The binder, a nanobody, covers a patch of its target where a loop runs beside beta strands and helices, mixing charged side chains with nonpolar ones. The target is a muconolactone isomerase domain-containing protein from Actinomycetota.

Target sequence: MEFLVLSERDLVNFSLADFEPYIPGETNTIRRLYGEGKVRNIWLRGDTRGVCFILEAQDAAEAQAIIDALPLAQAKMSSFQLIPLNPYGGFAQQQ

Starting nanobody: QVQLQESGGGLVQPGGSLRLSCAASGFTFSDYEMNWVRQAPGEGREWVSSIMLNGKKKYYADSVKGRFTIARDNVKNTLYLLMDSLKSDDTAVYYCARTNRRRGYGSLDFDSWGQGTQVTVSS

Modelled complex:
Amino acid sequence: MEFLVLSERDLVNFSLADFEPYIPGETNTIRRLYGEGKVRNIWLRGDTRGVCFILEAQDAAEAQAIIDALPLAQAKMSSFQLIPLNPYGGFAQQQ
Amino acid sequence: QVQLQESGGGLVQPGGSLRLSCAASGFTFSDYEMNWVRQAPGEGREWVSSIMLNGKKKYYADSVKGRFTIARDNVKNTLYLLMDSLKSDDTAVYYCARTNRRRGYGSLDFDSWGQGTQVTVSS
Repeated sequence: MEFLVLSERDLVNFSLADFEPYIPGETNTIRRLYGEGKVRNIWLRGDTRGVCFILEAQDAAEAQAIIDALPLAQAKMSSFQLIPLNPYGGFAQQQ
Repeated sequence: QVQLQESGGGLVQPGGSLRLSCAASGFTFSDYEMNWVRQAPGEGREWVSSIMLNGKKKYYADSVKGRFTIARDNVKNTLYLLMDSLKSDDTAVYYCARTNRRRGYGSLDFDSWGQGTQVTVSS
């Protein structure tokens, strides 16, 4: 199953400088998940300080466990929204 | 061909107000986070404020919170800084800066700068 993940940094309780020690670990974790095929696409968000990515997991419980293992999630420095996705079938029905 | 051109600086008394503008051209303005950065005489550059692409999320340095307001007009391709309750410590050259859209997560990395506009606050 695919899931949309939206993250946002907690810049109320933390400064940008507070994030710097965690960035190598976060980057390495995302790189590993990408190599395993669990992260498909990742973008920086244009609406807030955060990222948007597509996550492959068996179910919502596995998807949440992957998110909870991220360094910024463990440090409680970012919030995450997990949105399950269904295939869009509209293109196949109208041609 | 990215161009950023600041205006609206000048001499003002303490407690006064100014509105800075930055005209943008040579790129799709609405695709970029935009910033104000200032440099006082003999000092390094200090980040002042940022505004996200749609103009809703705004960020301020503690030194200017409650006194400065950042805004953008994505139709006119213009960035603004409304400065109220100016203090002598606000005397600096103010630069408009564009965030590098291809930066790594967690960095402030500016790939284009204006030439700056002088703001002088003196009694």

The structures, and every gain, loss or tie in binding, are computed rather than measured. Each design makes one swap in the reference, the best nanobody so far. Numbering is sequential along each chain, not by antibody convention, and CDR1, CDR2 and CDR3 are the nanobody's binding loops.

## Design 1: position 105

Problem: The binder's Tyr105, in CDR3, hydrogen-bonds to target Arg9 and rests against Arg9, Leu44, Gly50 and Val51. What does valine in its place do?

Solution: Predicted affinity is about the same, and the reference stays. Valine touches only target Val51, suggesting that tyrosine's wider contacts bring little net benefit.

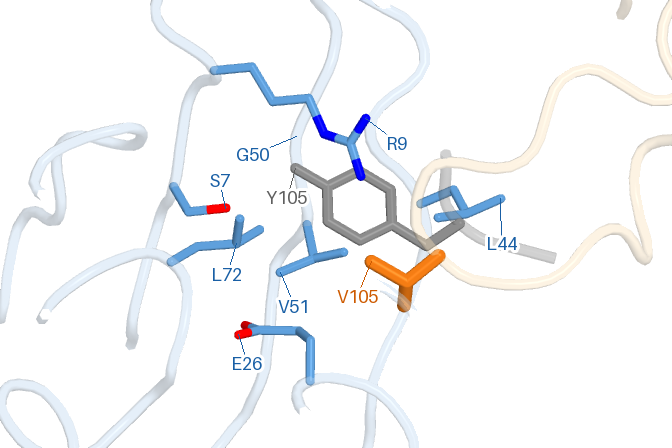
Valine (orange) in place of Tyr105 (gray), with target residues including Arg9, Leu44 and Val51 in blue. Throughout, dashed lines are the polar contacts of just the one model drawn; the text goes by what most predictions agree on, which may be fewer bonds.

## Design 2: position 59

Problem: In CDR2, Tyr59 lies against target Leu11 and Arg49. How does threonine fare in its place?

Solution: Predicted affinity decreases. Threonine keeps target Leu11 but seems too short to reach Arg49. Elsewhere, binder Trp47 meets target Leu16, and binder Tyr105 meets target Glu26 but loses its hydrogen bond to Arg9.

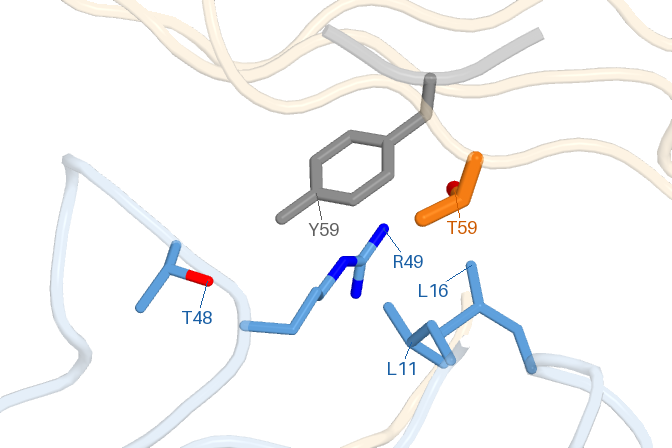
Threonine in place of Tyr59, with target Leu11 and Arg49.

## Design 3: position 50

Problem: Ser50 of CDR2 hydrogen-bonds to target Arg49. What happens with tryptophan in its place?

Solution: The nanobody is far less likely to bind, by the model. No reliable bound structure emerges, so we can only infer that the large ring lacks room.

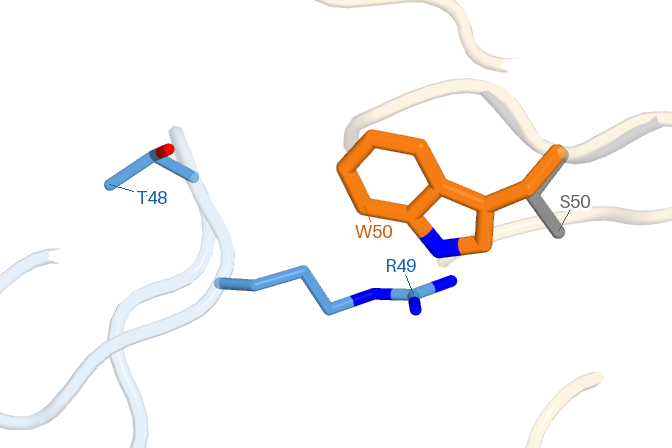
Tryptophan in place of Ser50, overlaid on the reference's pose, with target Thr48 and Arg49.

## Design 4: position 105

Problem: What about leucine in place of the binder's Tyr105, which contacts target Arg9, Leu44, Gly50 and Val51?

Solution: Predicted affinity increases, and this becomes the reference. Leucine touches Ile23 and Glu26 on a target helix, while its backbone hydrogen-bonds to Arg9. Binder Trp47 gains contact with target Leu16, binder Met52 reaches target Arg49, and binder Ser107 hydrogen-bonds to target Arg9. Longer than valine and smaller than tyrosine, leucine may let CDR3 settle more comfortably.

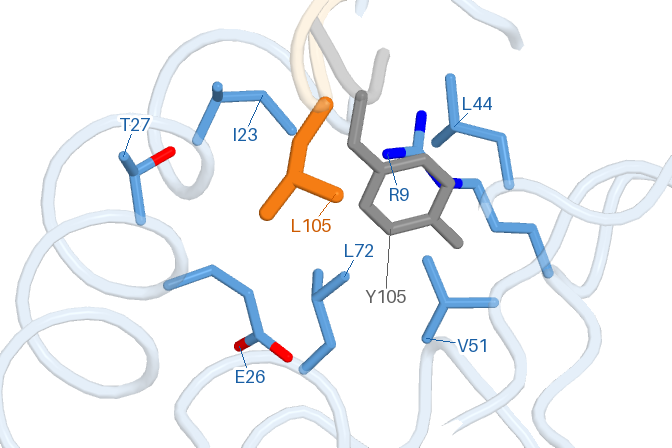
Leucine in place of Tyr105, with target Arg9, Ile23 and Glu26.

## Design 5: position 31

Problem: Asp31, in CDR1, makes no lasting contact with the target. Does threonine in its place matter?

Solution: The model finds binding more likely, so the swap joins the reference. Threonine makes no lasting contact either, and binder Met52 stops touching target Arg49. The contacts do not explain the gain.

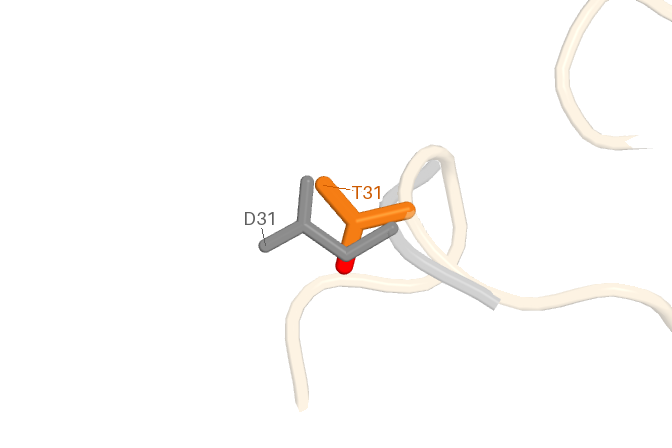
Threonine in place of Asp31, with no target residue near enough to show.

## Design 6: position 105

Problem: Binder Leu105 now touches target Ile23, Glu26 and Thr27, and its backbone bonds to Arg9. How does tyrosine in its place compare?

Solution: Predicted affinity decreases. Tyrosine contacts target Glu26, Leu44, Val51 and Leu72. Binder positions 105 and 107 lose their hydrogen bonds to target Arg9, although the backbone of binder Gly106 gains one. The ring probably shifts the loop unfavorably.

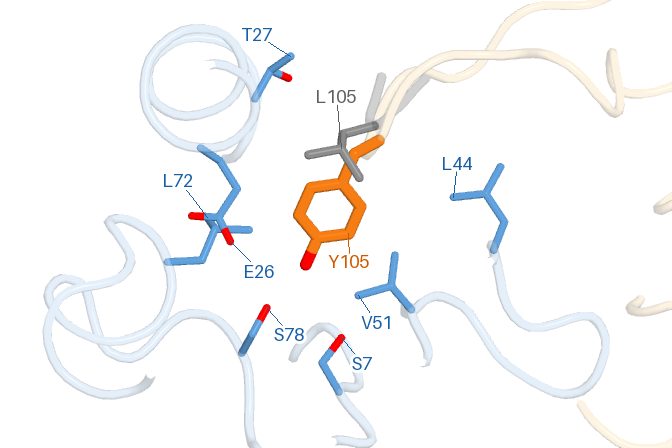
Tyrosine in place of Leu105, with target Glu26, Leu44, Val51 and Leu72.

## Design 7: position 33

Problem: Glu33 of CDR1 forms a salt bridge with target Arg49. What follows from tyrosine in its place?

Solution: Predicted affinity decreases sharply, and the model cannot place the nanobody with confidence. Losing the negative charge that pairs with the arginine is a likely cause, perhaps compounded by bulk.

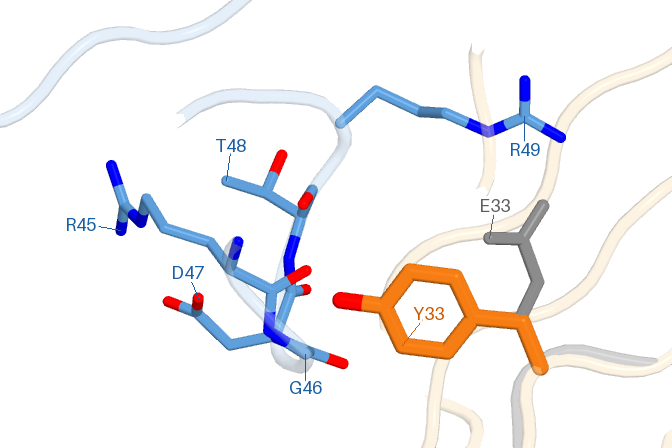
Tyrosine in place of Glu33, overlaid on the reference's pose, with target Arg45 through Arg49.

## Design 8: position 105

Problem: What does serine do in place of binder Leu105, the neighbor of target Arg9, Ile23, Glu26 and Thr27?

Solution: Binding becomes less likely, by the model. Serine keeps the backbone bond to target Arg9 and touches Ile23, but loses Glu26 and Thr27, while binder Met52 regains target Arg49. A small polar side chain probably covers the helix too poorly.

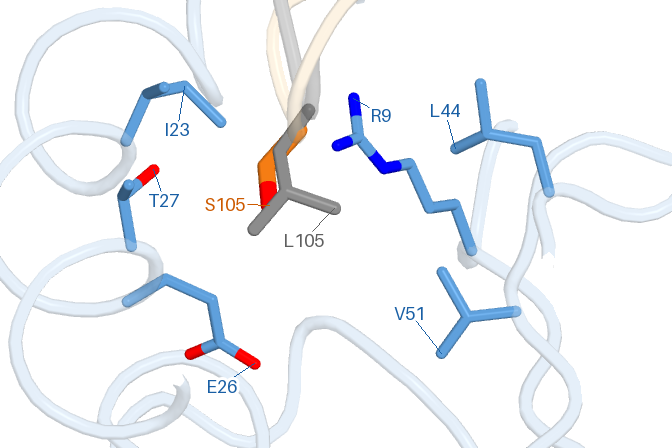
Serine in place of Leu105, with target Arg9, Ile23, Glu26 and Thr27.

## Design 9: position 103

Problem: Arg103, in CDR3, leans on target Leu44 and sits near the like charge of target Arg49. How does phenylalanine fare in its place?

Solution: Predicted affinity decreases. Phenylalanine finds no stable contact with the target. Touching Leu44 may be worth more than relieving the charge repulsion.

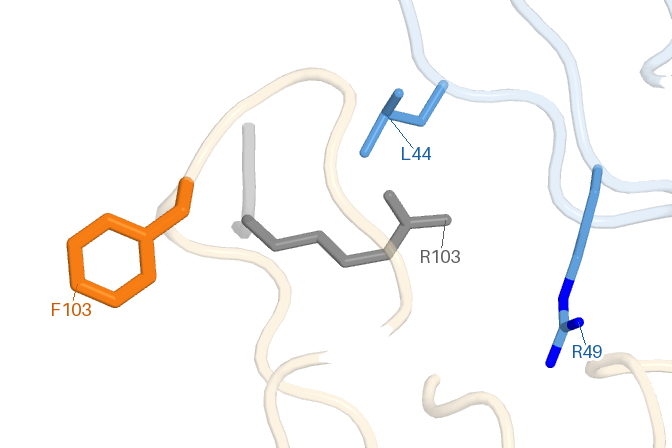
Phenylalanine in place of Arg103, with target Leu44 and Arg49.

## Design 10: position 52

Problem: Met52 of CDR2 lies along the target loop at Gly46, Asp47 and Thr48. What happens with phenylalanine in its place?

Solution: The model rates binding far less likely. The ring keeps those contacts and adds target Arg49, but binder Ser50 loses its hydrogen bond to that arginine. Binder Leu53 loses both its packing and its backbone-to-backbone hydrogen bond with target Gly46. A rigid ring may wedge the loops apart.

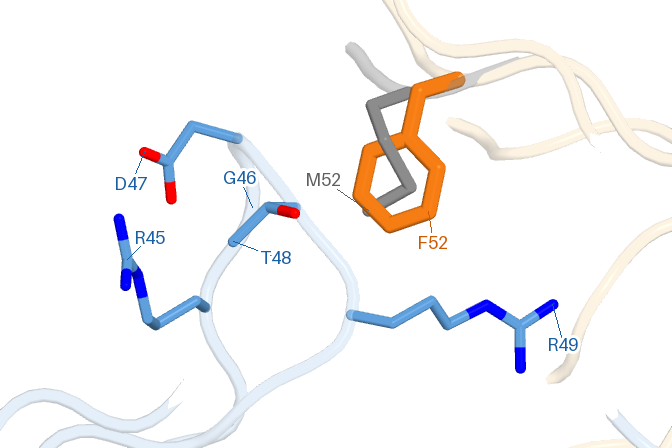
Phenylalanine in place of Met52, with target Arg45 through Arg49.

## Design 11: position 103

Problem: What about tyrosine in place of binder Arg103, which touches target Leu44 near Arg49?

Solution: There is a large decrease in predicted affinity. Tyrosine holds no steady contact, and binder Ser107 loses its hydrogen bond to target Arg9. Aromatic rings seem unable to copy the flexible reach of arginine.

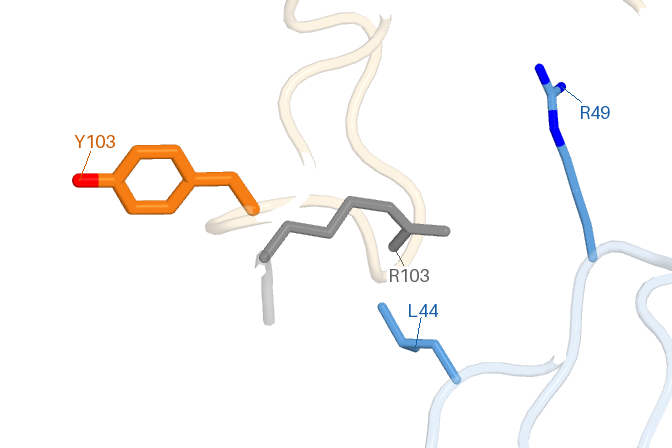
Tyrosine in place of Arg103, with target Leu44 and Arg49.

## Design 12: position 107

Problem: Ser107, in CDR3, hydrogen-bonds to target Arg9 and, through its backbone, to target Arg49. What does leucine in its place do?

Solution: Predicted affinity increases, making this the reference. Leucine gives up those bonds and nestles against target Arg9, Leu16 and Arg49. Arginine has a hydrocarbon stem beneath its charged tip, so burying nonpolar surface here plausibly outweighs the lost bonds.

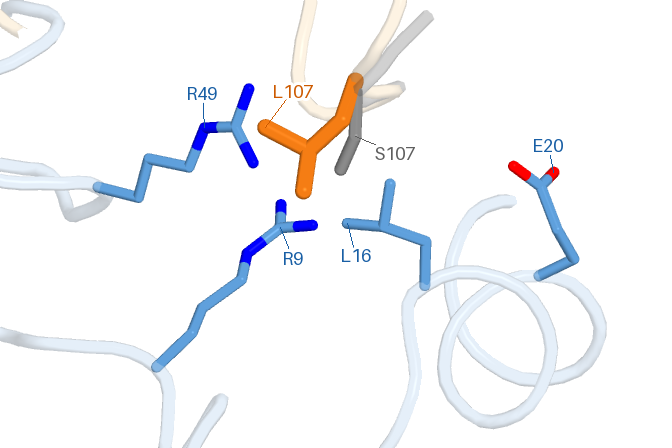
Leucine in place of Ser107, with target Arg9, Leu16 and Arg49.

## Design 13: position 52

Problem: Binder Met52 spans target Gly46, Asp47 and Thr48. How does threonine in its place compare?

Solution: This design is less likely to bind, by the model. Threonine touches only target Asp47, and the backbone bond between binder Leu53 and target Gly46 disappears. The short, branched side chain probably supports the loop pairing less well.

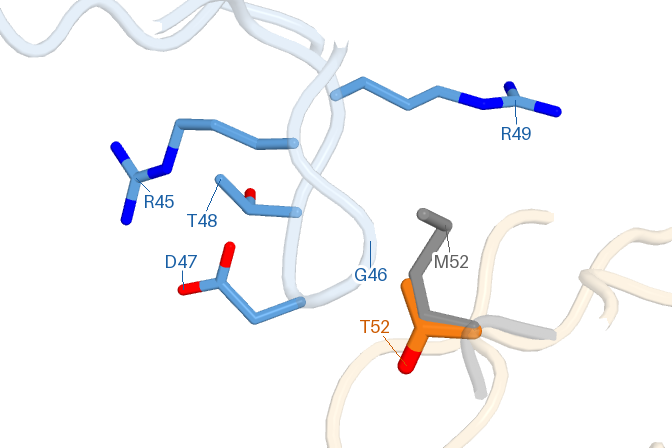
Threonine in place of Met52, with target Gly46, Asp47 and Thr48.

## Design 14: position 105

Problem: With Leu107 in the binder, Leu105 touches target Glu26 and keeps its backbone bond to Arg9. What does tyrosine in place of Leu105 do in this setting?

Solution: Predicted affinity decreases. The ring reaches target Arg9, Ile23, Glu26, Ile30 and Val51, but the backbone bond goes. Broader contact apparently does not make up for a less favorable loop position.

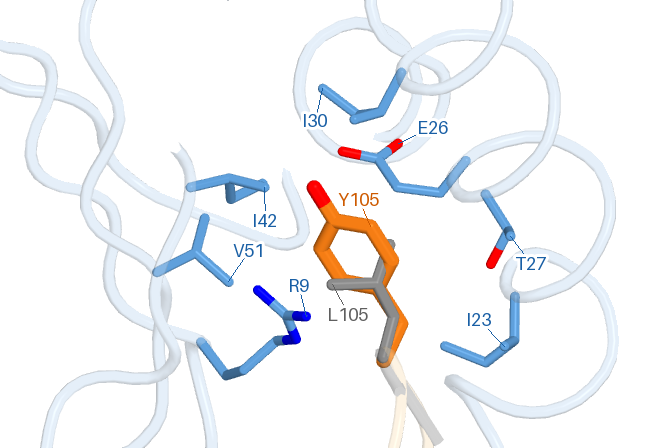
Tyrosine in place of Leu105, with target Arg9, Ile23, Glu26, Ile30 and Val51.

## Design 15: position 105

Problem: How does glutamine fare in place of binder Leu105, which rests on target Glu26 and bonds to Arg9?

Solution: Binding is far less likely, by the model. Glutamine retains the backbone bond and touches target Ile23 instead of Glu26. That bond alone is evidently not enough, and a polar amide may be costly among nonpolar neighbors.

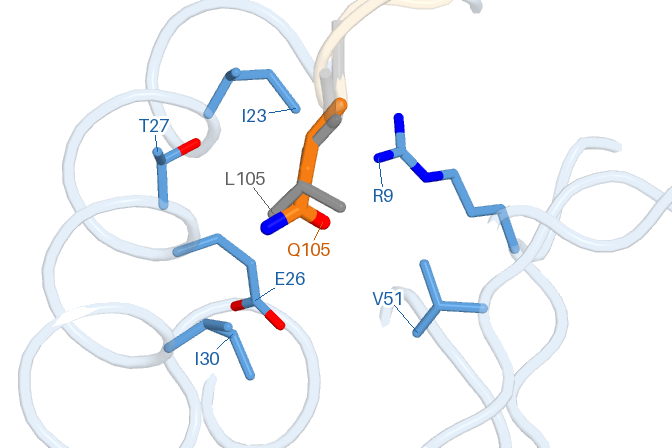
Glutamine in place of Leu105, with target Arg9, Ile23 and Glu26.

## Design 16: position 52

Problem: What follows from tyrosine in place of binder Met52, against target Gly46, Asp47 and Thr48?

Solution: Predicted affinity decreases steeply. Tyrosine covers target Gly46 through Arg49, hydrogen-bonding to Arg49 and to the backbone of Thr48 and Arg49, while binder Leu107 reaches target Phe19. However, binder Leu53 and Tyr59 lose their bonds to the target backbone at Gly46 and Arg49, respectively. The new bonds seem to displace a better arrangement.

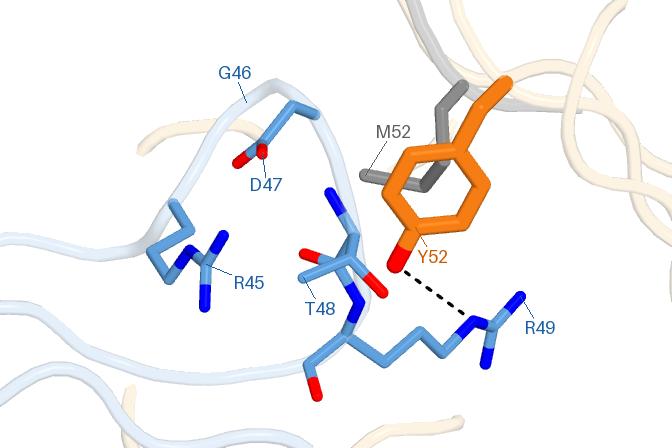
Tyrosine in place of Met52, with target Arg45 through Arg49.

## Design 17: position 105

Problem: Binder Leu105 touches the target's negative Glu26 and bonds through its backbone to the positive Arg9. What happens with arginine in its place?

Solution: The model makes this nanobody much less likely to bind. Arginine keeps the backbone bond, forms a salt bridge with target Glu26 and touches Val51, but brings its charge close to Arg9. Repulsion and the cost of burying a charge probably outweigh the bridge.

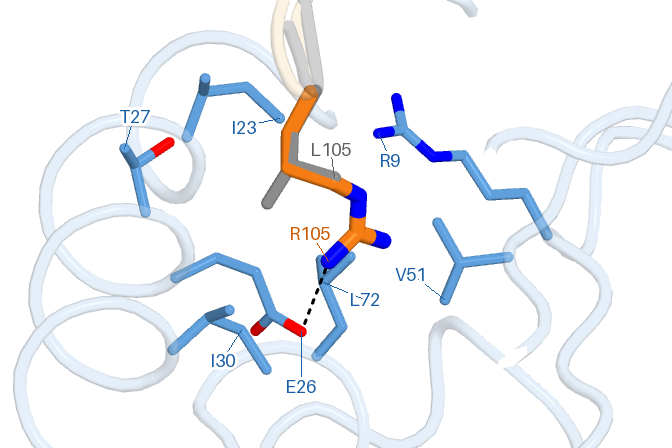
Arginine in place of Leu105, with target Arg9, Glu26 and Val51.

## Design 18: position 52

Problem: Now that the binder carries Leu107, what does phenylalanine do in place of Met52, which contacts target Gly46, Asp47 and Thr48?

Solution: Predicted affinity again decreases greatly. The ring adds contact with target Arg49, but binder Leu53 and Tyr59 lose their hydrogen bonds to the target backbone. Every replacement tried for Met52 breaks the Leu53 bond, suggesting that slender, flexible methionine allows the right spacing.

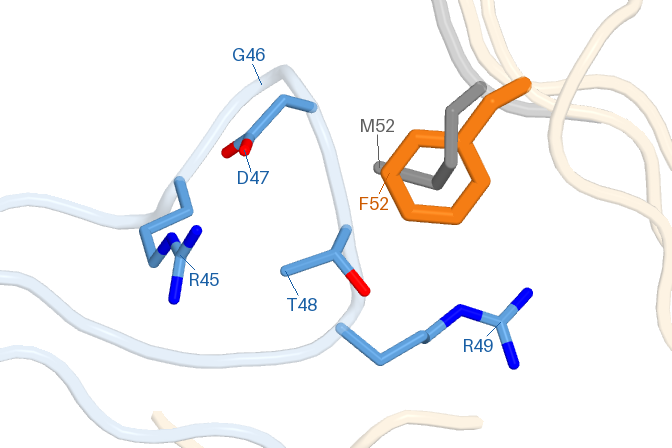
Phenylalanine in place of Met52, with target Gly46 through Arg49.

## Design 19: position 59

Problem: Binder Tyr59 lies against target Leu11 and Arg49, and now hydrogen-bonds to Thr48 and the Arg49 backbone. How does leucine in its place compare?

Solution: Predicted affinity decreases. Leucine preserves the packing but not the hydrogen bonds, and binder Arg103 comes near the like charge of target Arg49. Tyrosine's advantage probably lies in combining a long reach with a hydroxyl.

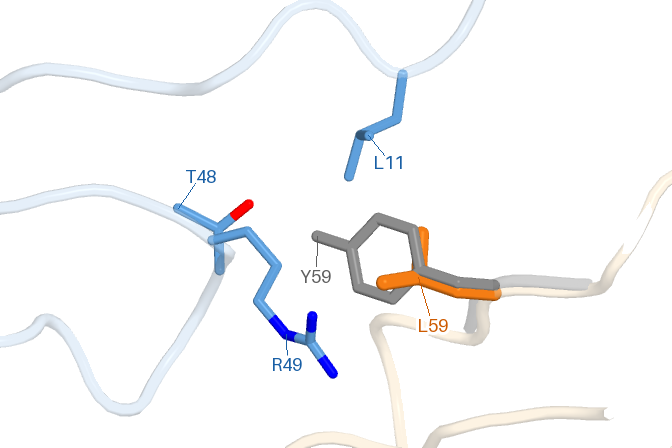
Leucine in place of Tyr59, with target Leu11, Thr48 and Arg49.

## What this target wants

The best nanobody is design 12, with threonine in place of Asp31 and leucine in place of both Tyr105 and Ser107. Its predicted affinity is far higher than at the start, and its interface is modelled with confidence.

Final nanobody: QVQLQESGGGLVQPGGSLRLSCAASGFTFSTYEMNWVRQAPGEGREWVSSIMLNGKKKYYADSVKGRFTIARDNVKNTLYLLMDSLKSDDTAVYYCARTNRRRGLGLLDFDSWGQGTQVTVSS

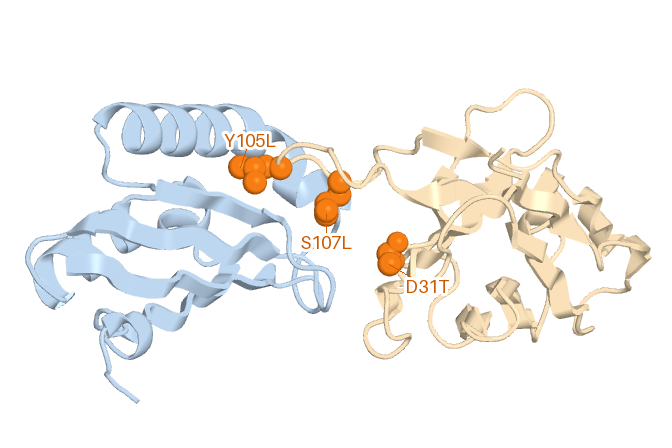
The final complex, with the target pale blue, the binder pale orange and the changed side chains as orange spheres.

The predictions favor a close, polar fit around the target loop from Gly46 to Arg49. On the binder, that means an acidic Glu33, a small Ser50 and the ring and hydroxyl of Tyr59, all facing target Arg49. A flexible Met52 appears to let the binder's Leu53 backbone pair with target Gly46. Binder Lys57 also forms a salt bridge with target Glu8, though no swap tests it.

In CDR3, the predictions favor medium-sized nonpolar side chains: Leu105 beside target Arg9 and Glu26, and Leu107 against target Arg9, Leu16 and Arg49. Binder Trp47 and Leu108, both untested, also cover that target leucine. Arginine is preferred to the rings tried at binder position 103, and threonine to aspartate at 31, the latter for no visible reason.

The swaps to avoid, by the model, are aromatic rings at binder positions 33, 50, 52 and 103, shorter side chains at 52 and 59, and polar or charged ones at 105. Extra contacts tend not to raise predicted affinity when they cost the hydrogen bonds to the target loop's backbone.